# Nanobody recognition of a putative PAS/PAC sensor protein

The site on this putative bacterial PAS/PAC sensor protein posed a problem of mixed chemistry. Aromatic and aliphatic side chains from a helix and neighbouring strands lay beside a polar loop and an arginine, so a binder had to cover nonpolar surface while satisfying nearby polar groups. All structures and binding effects described here were predicted by computation, not measured in the laboratory.

Target sequence: MTKAAMKTLSDMKQETDVPVVITDEQGFVTYVNDRFTSVFGWSMAEINGQIITVVIPEGFHAPHHLGFSRFLSTENSTILNHPLHLVGITKDGLEIQAEHLIMAEKHQGEWVFMAMLRPL

Starting nanobody: QVQLQESGGGLVQAGDSLRLSCAASGRISDNYIVGWFRQAPGKEREFVAASVFEDYYADSVKGRFTISRNNAKNTVYLQMNSLKPEDTAVYYCVAVPVFGFADVNDADDYDYWGQGTQVTVSS

Modelled complex:
Amino acid sequence: MTKAAMKTLSDMKQETDVPVVITDEQGFVTYVNDRFTSVFGWSMAEINGQIITVVIPEGFHAPHHLGFSRFLSTENSTILNHPLHLVGITKDGLEIQAEHLIMAEKHQGEWVFMAMLRPL
Amino acid sequence: QVQLQESGGGLVQAGDSLRLSCAASGRISDNYIVGWFRQAPGKEREFVAASVFEDYYADSVKGRFTISRNNAKNTVYLQMNSLKPEDTAVYYCVAVPVFGFADVNDADDYDYWGQGTQVTVSS
């Protein structure tokens, strides 16, 4: 199986054609690229420091939080580094089907989470 | 939320086949990992199979069991072929939203569990 192009934090910050979002260990947004803003409607200034669940449907917020917490404890996941067709939510509440490639890197003992969110 | 109900369990002979079904009361979509765990008397719950972007199987059932899902019918299936006495267990249908970074092998990562259906395989 070919993983969808393995990406580092640096690669993600250089991406211009696919929406990118990056969060800290606790899921708070630290970076989005211009393509993310075009598709999802959030400027960097608006979304910086917001919890990542603002881009997923509300019914999935609690499961996301629980799974996120479990991952921080176990550091095991089957779904990282695999393209997944998942729903996303724009700033205005529009549901978008998107290919999610979610990755995680550990930097100085803390996780950084990164996602490419290609609209389908 | 999702409620899961298994059916299709029973008493069979070694070498027989059995098909388990799991009906979901809430919508199941590609936003969910679905799977099966089993628990034999006196043992811990054991991973059997899961379906997400591809299908995962425990080594003990690989090649004999097949997981499938029909999202339009909100149903998950487990086709069990070449059954052995060691497959005797209560079988649980499980699910969790993909958004939570689950490890499909870890029972603690699944939020939704059915009540279970008994499968008994005689020698």

Residues are numbered sequentially along each chain, not by an antibody scheme. Every edit was made in the binder, and each variant was compared with the baseline, the best design up to that point.

## CDR3 and its neighbours across the helix and loop

The first edit, p.Phe99Trp, enlarged a CDR3 ring that lay against target Ile56, Phe60, His64, Leu86 and Val87. The modelled complex suggested essentially unchanged binding, and the baseline stayed. The indole exchanged target Val87 for His100, while binder Phe101 and Asp108 lost contacts, so gains and losses may have cancelled.

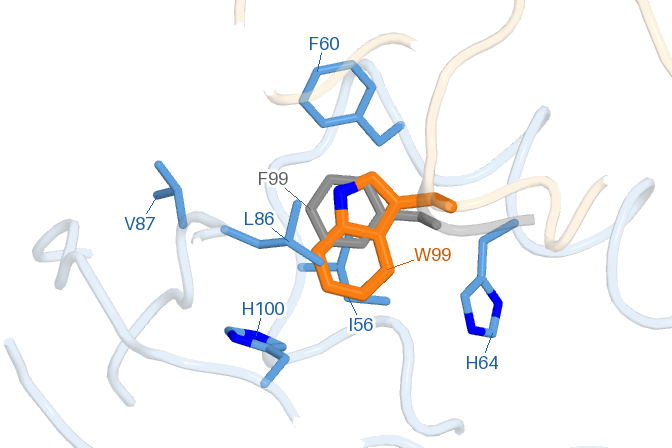
The p.Phe99Trp edit near target Phe60, His64, Leu86 and His100, with the old side chain gray, the new one orange and target residues blue. Here and below, any dashes link polar atoms that lie close in one sampled model; the text counts only contacts that most of the models share.

Binder Val104 rested on target Thr78 and hydrogen-bonded to it through its backbone. The p.Val104Asn edit decreased predicted affinity and was dropped. Asparagine made no lasting contact and the binder shifted, suggesting that the nonpolar valine helped to seat CDR3.

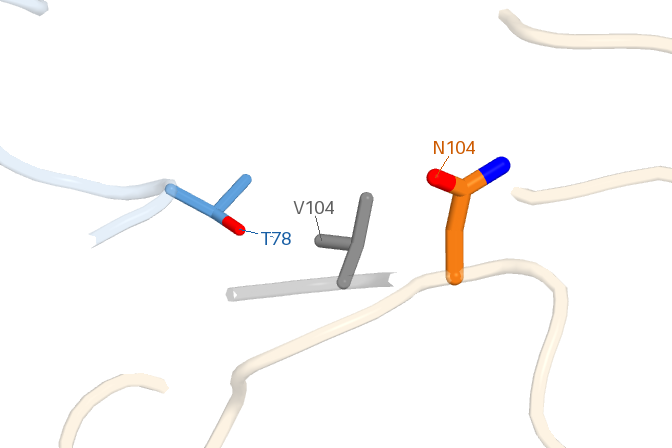
The p.Val104Asn edit beside target Thr78.

The next variant combined p.Ile33Phe, p.Pro97Asn and p.Gly100Gln. Binder Ile33 had grazed target Ile79, Pro97 had lain on target Phe60 and Pro63, and Gly100 had skimmed the helix from Pro63 to Phe68. The predicted effect was a large reduction in binding, with no reliable pose. Crowding at the helix was plausible, but no edit could be singled out.

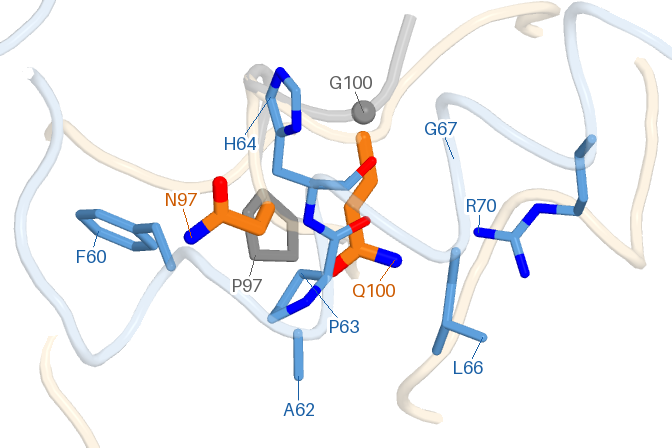
The p.Gly100Gln and p.Pro97Asn edits laid onto the baseline pose, near target Phe60, Pro63, His64 and Gly67.

The edits p.Asp30Asn, p.Phe53Leu and p.Pro97Phe came together. Asp30 had brushed target His85 and Leu86, Phe53 had covered target Ile79, His82 and Leu84, and Pro97 sat on the helix. Modelling suggested looser binding, and the baseline stood. Asn30 bonded to the target His85 backbone and Phe97 added target His64, but Leu53 lost target Ile79. The binder moved and its Phe99 left target Ile56 and Phe60, a loss that may have outweighed the gains.

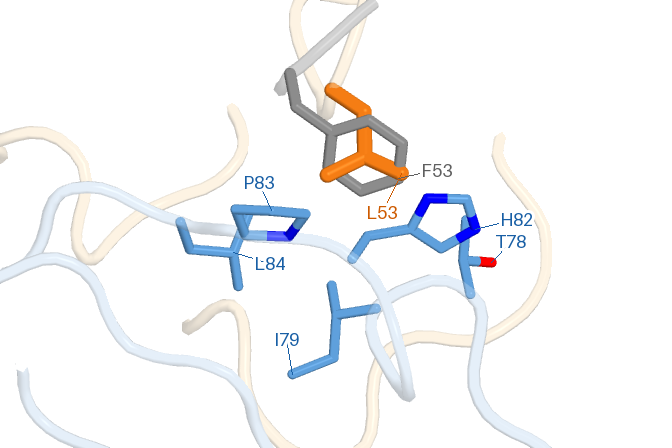
The p.Phe53Leu edit near target Ile79, His82 and Leu84.

Pairing p.Val104Thr with p.Asp108Tyr altered the valine on target Thr78 and an aspartate whose backbone bonded to target Arg70. Predicted affinity fell sharply, and no dependable complex emerged. Either the new hydroxyl at 104 or the exchange of charge for bulk at 108 could have unsettled CDR3.

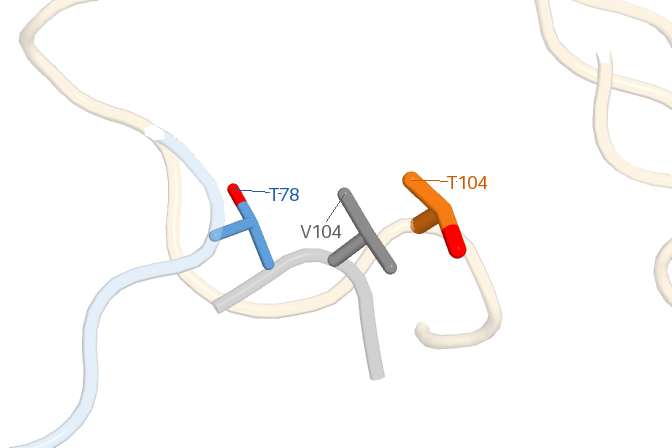
The p.Val104Thr edit beside target Thr78.

## The rim from Asn76 to His85 and adjoining contacts

The edits p.Phe53Glu and p.Gly100Ala replaced the ring over target Ile79, His82 and Leu84 and the glycine skimming the helix. Their computed effect on binding was an improvement, and this variant became the baseline. Glu53 kept target Leu84 and hydrogen-bonded to the side chain and backbone of His85, while the methyl of Ala100 settled on target Pro63. Either the polar bonding or the closer helix fit could have been responsible.

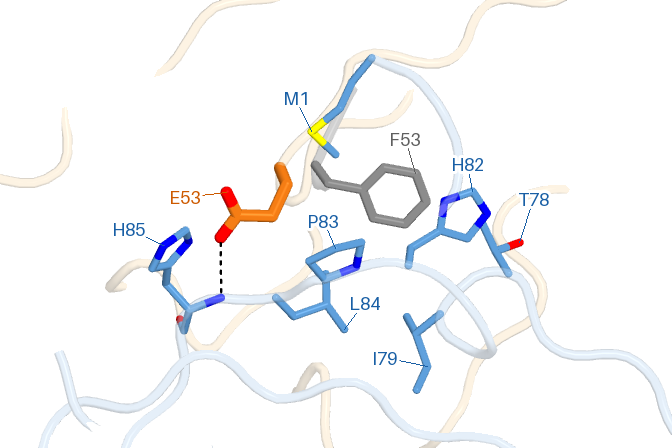
The p.Phe53Glu edit near target His82, Leu84 and His85.

The following variant carried p.Val52Ile, p.Ala102Leu and p.Asp103Ser. Val52 had only marginal contact with target Leu84, Ala102 bonded backbone to backbone with target Thr78, and Asp103 leaned on target Asn76. Modelling indicated much looser binding and gave no trustworthy pose, so all were discarded. Leucine may have been too bulky where the backbones met, although it was not tested alone.

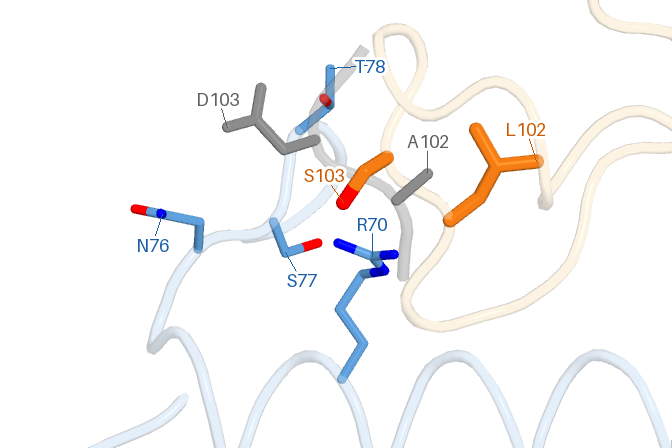
The p.Ala102Leu and p.Asp103Ser edits near target Asn76, Ser77 and Thr78.

The edits p.Tyr32Phe, p.Tyr56Ile and p.Asp109Gly involved all three binder loops. Tyr32 had contacted target Phe60, Tyr56 had contacted target Thr78, and Asp109 had formed a salt bridge and backbone bond with target Arg70. Predicted affinity decreased greatly, and the binder could not be placed reliably. Removing the arginine's charge partner was one possible cause.

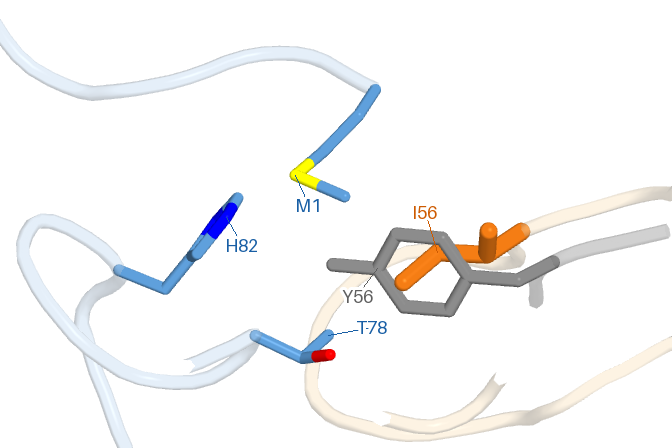
The p.Tyr56Ile edit near target Thr78 and His82.

The single edit p.Glu53Tyr replaced the glutamate engaging target Leu84 and His85. Its predicted effect was an improvement, and it was carried forward. Tyrosine gave up His85 but lay against target Thr78, His82 and Leu84, hydrogen-bonding to His82 and the Thr78 backbone. A ring bearing a hydroxyl probably suited this rim because it supplied both nonpolar cover and polar bonding.

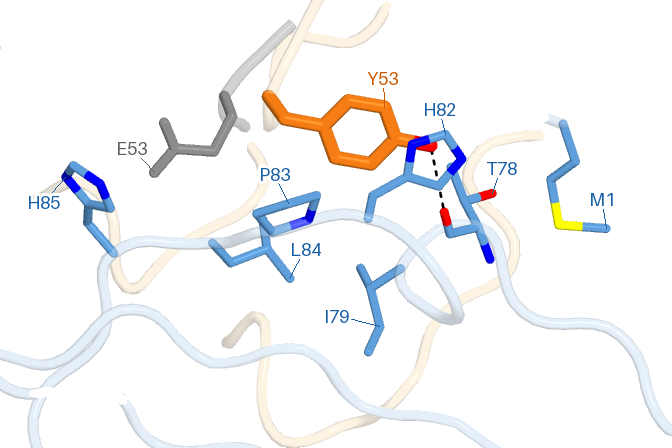
The p.Glu53Tyr edit near target Thr78, His82, Leu84 and His85.

## The nonpolar patch and its borders

The edits p.Asp30Ser, p.Phe99Trp and p.Phe101Asp were then combined. Asp30 had brushed target His85 and Leu86, and Phe99 occupied the patch around target Phe60 and Leu86. Phe101 had touched target His64, Ile79, Leu80 and Ile102, with a backbone bond to Ser77. The modelled complex suggested tighter binding, making this the new baseline.

Ser30 bonded to the target His85 backbone. Trp99 exchanged target Val87 for Pro63, His100 and Ile102, while Asp101 hydrogen-bonded to target Ser77 and the backbone of Thr78 and Ile79. Because tryptophan alone had earlier been neutral, it may have needed the room vacated by Phe101, although the separate contributions remained unknown.

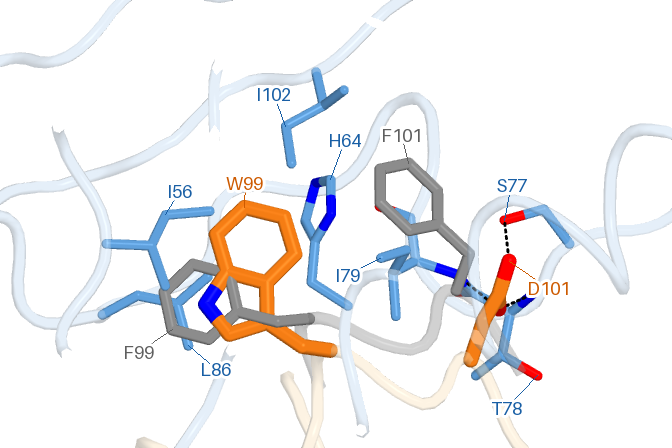
The p.Phe99Trp and p.Phe101Asp edits near target His64, Ser77, Thr78, Ile79 and Ile102.

The next variant comprised p.Asn31Phe, p.Tyr57Val and p.Asp101Phe. Asn31 had touched target Phe60, Leu86 and Val87 and bonded to the Val87 backbone, Tyr57 had no persistent contact, and Asp101 engaged the target loop. Predicted affinity decreased, and the baseline was kept. Phe31 retained the packing without the hydrogen bond, and Val57 made no lasting contact. Phe101 reached target His64, Phe68 and Ile102 but lacked the bonds to Thr78 and Ile79. Added nonpolar contact apparently did not repay the lost polar bonding.

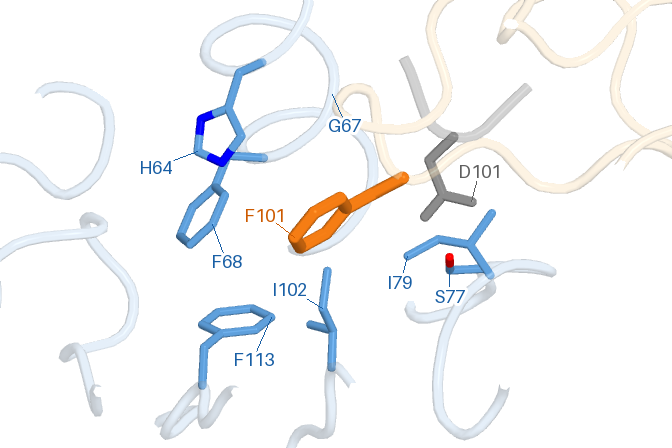
The p.Asp101Phe edit near target His64, Phe68, Ser77, Ile79 and Ile102.

Together, p.Asn31Trp and p.Tyr53Leu replaced the amide at target Val87 and the phenol at target Thr78 and His82. The computed effect was a large reduction in binding, without a credible pose. Both edits removed hydrogen-bonding groups from their places, and the indole may also have been too large.

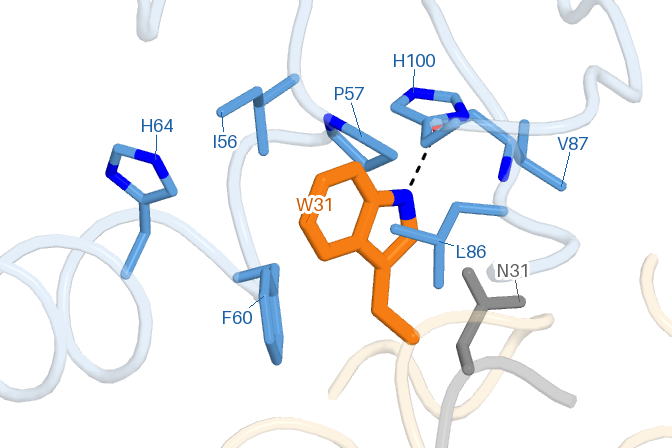
The p.Asn31Trp edit near target Phe60, Leu86 and Val87.

The edits p.Tyr32Trp and p.Pro97Asp altered residues that both touched target Phe60, with Pro97 also on Pro63. Modelling suggested looser binding, so neither was retained. Trp32 lost steady contact, and although Asp97 kept the proline's partners, binder Ala100 slipped off target Pro63. A carboxylate probably matched this nonpolar face poorly, but its effect was not isolated.

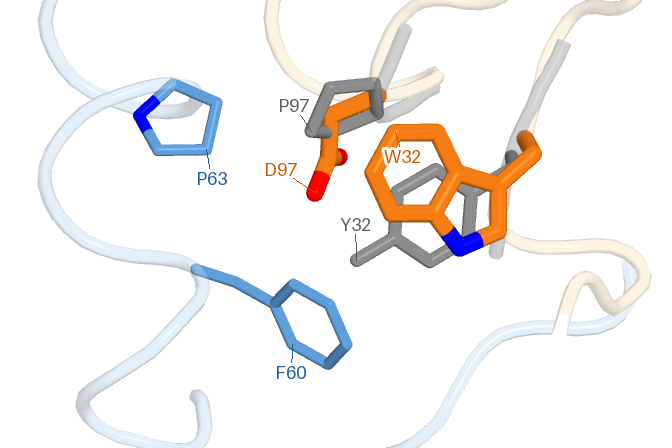
The p.Pro97Asp and p.Tyr32Trp edits beside target Phe60 and Pro63.

## Along the Thr78 loop and the facing helix

The edits p.Ala100Gly and p.Asp101Ser shortened adjacent side chains. Ala100 had touched target Pro63 and bonded through its backbone to Arg70, while Asp101 bonded to target Ser77, Thr78 and Ile79. Predicted affinity decreased, and the baseline remained. Glycine kept the Arg70 bond but lost Pro63, and serine engaged only Thr78. The smaller pair probably spanned the gap between helix and loop less well.

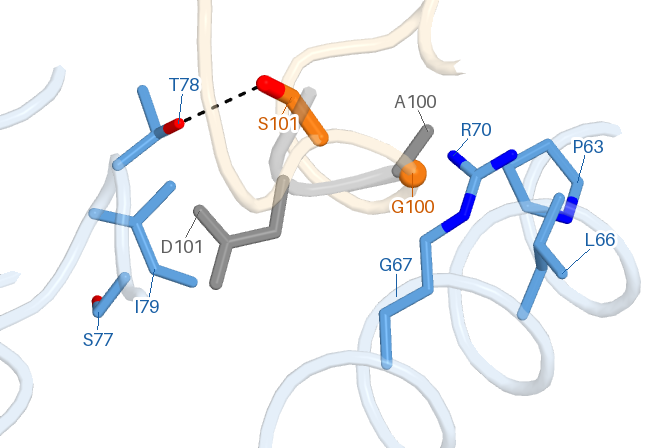
The p.Asp101Ser and p.Ala100Gly edits near target Pro63, Arg70, Ser77, Thr78 and Ile79.

The edits p.Tyr53Arg and p.Asp103Glu replaced the tyrosine on target Thr78, His82 and Leu84 and an aspartate that now only grazed Thr78. The predicted effect was a reduction in binding, and both were dropped. Arg53 kept the Thr78 backbone bond and contact with His82 and Leu84, but lost the His82 hydrogen bond and the packing on Thr78. Glu103 found no stable partner. The flexible arginine may have been an incomplete substitute for the phenol.

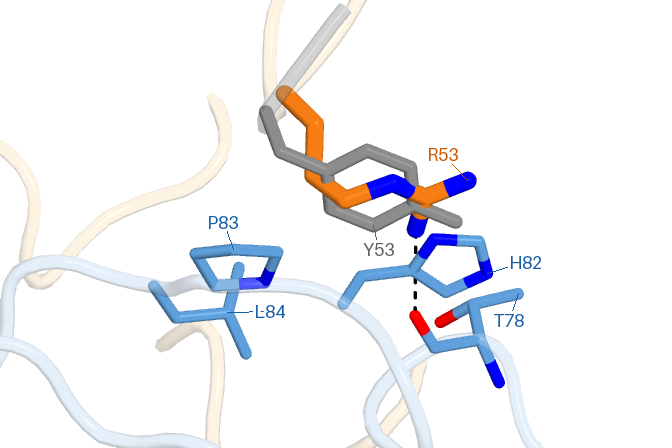
The p.Tyr53Arg edit near target Thr78, His82 and Leu84.

On its own, p.Pro97Tyr replaced the proline on target Phe60 and Pro63. The modelled complex suggested much looser binding, and proline stayed. Tyrosine touched the same residues, so the contacts did not explain the loss. Proline may have constrained the shape of CDR3, consistent with the poorer predictions for every variant that replaced it.

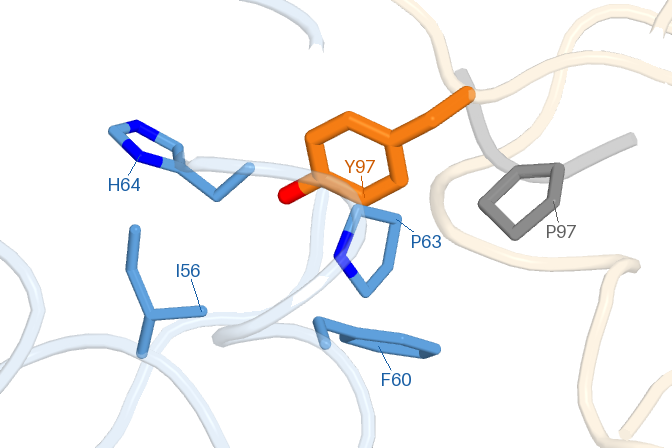
The p.Pro97Tyr edit beside target Phe60 and Pro63.

The p.Val104Asp edit put a charge in place of a valine by then only lightly touching target Thr78. Predicted affinity decreased greatly, leaving the baseline in place. Asp104 made no lasting contact, and binder Ser30, Tyr53 and Asp101 each lost some packing. Since the asparagine and threonine variants had also fared worse, valine may have supported CDR3 in a way that polar residues could not.

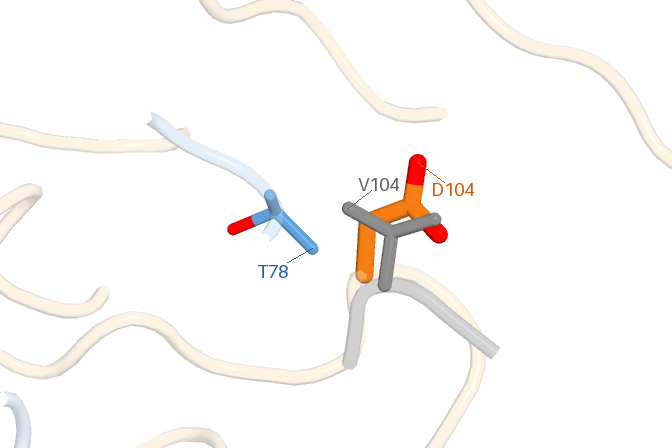
The p.Val104Asp edit beside target Thr78.

## Requirements of the site

The best design carried p.Asp30Ser, p.Phe53Tyr, p.Phe99Trp, p.Gly100Ala and p.Phe101Asp. It was predicted to bind far better than the starting nanobody, with a confidently modelled interface.

Final nanobody: QVQLQESGGGLVQAGDSLRLSCAASGRISSNYIVGWFRQAPGKEREFVAASVYEDYYADSVKGRFTISRNNAKNTVYLQMNSLKPEDTAVYYCVAVPVWADADVNDADDYDYWGQGTQVTVSS

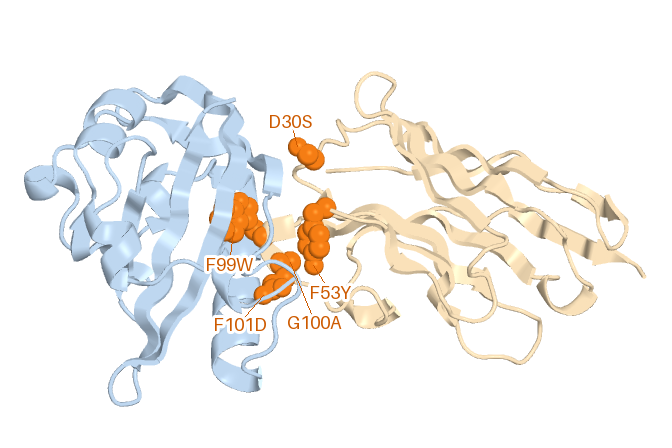
The whole final complex, with the target pale blue, the binder pale orange and the side chains that differ from the start as orange spheres.

The predictions favored a large aromatic at binder position 99, in the patch formed by target Ile56, Phe60, His64, Leu86 and Ile102, supported by binder Pro97, Val98 and Tyr32. Beside it, they favored a small alanine at 100 against target Pro63 and an aspartate at 101 bonding to the target loop from Ser77 to Ile79, although these were tested only in combinations. At the rim, binder Tyr53 had the clearest individual support, offering both a ring and a hydroxyl to target Thr78, His82 and Leu84. Small polar residues at binder positions 30 and 31 met the target backbone at His85 and Val87, and binder Asp109 paired with target Arg70.

The predictions argued against replacing binder Pro97 or making Val104 polar. Less certainly, because the edits were grouped, they also disfavored bulky side chains at binder positions 31, 100 and 102 and removal of the charge at 109.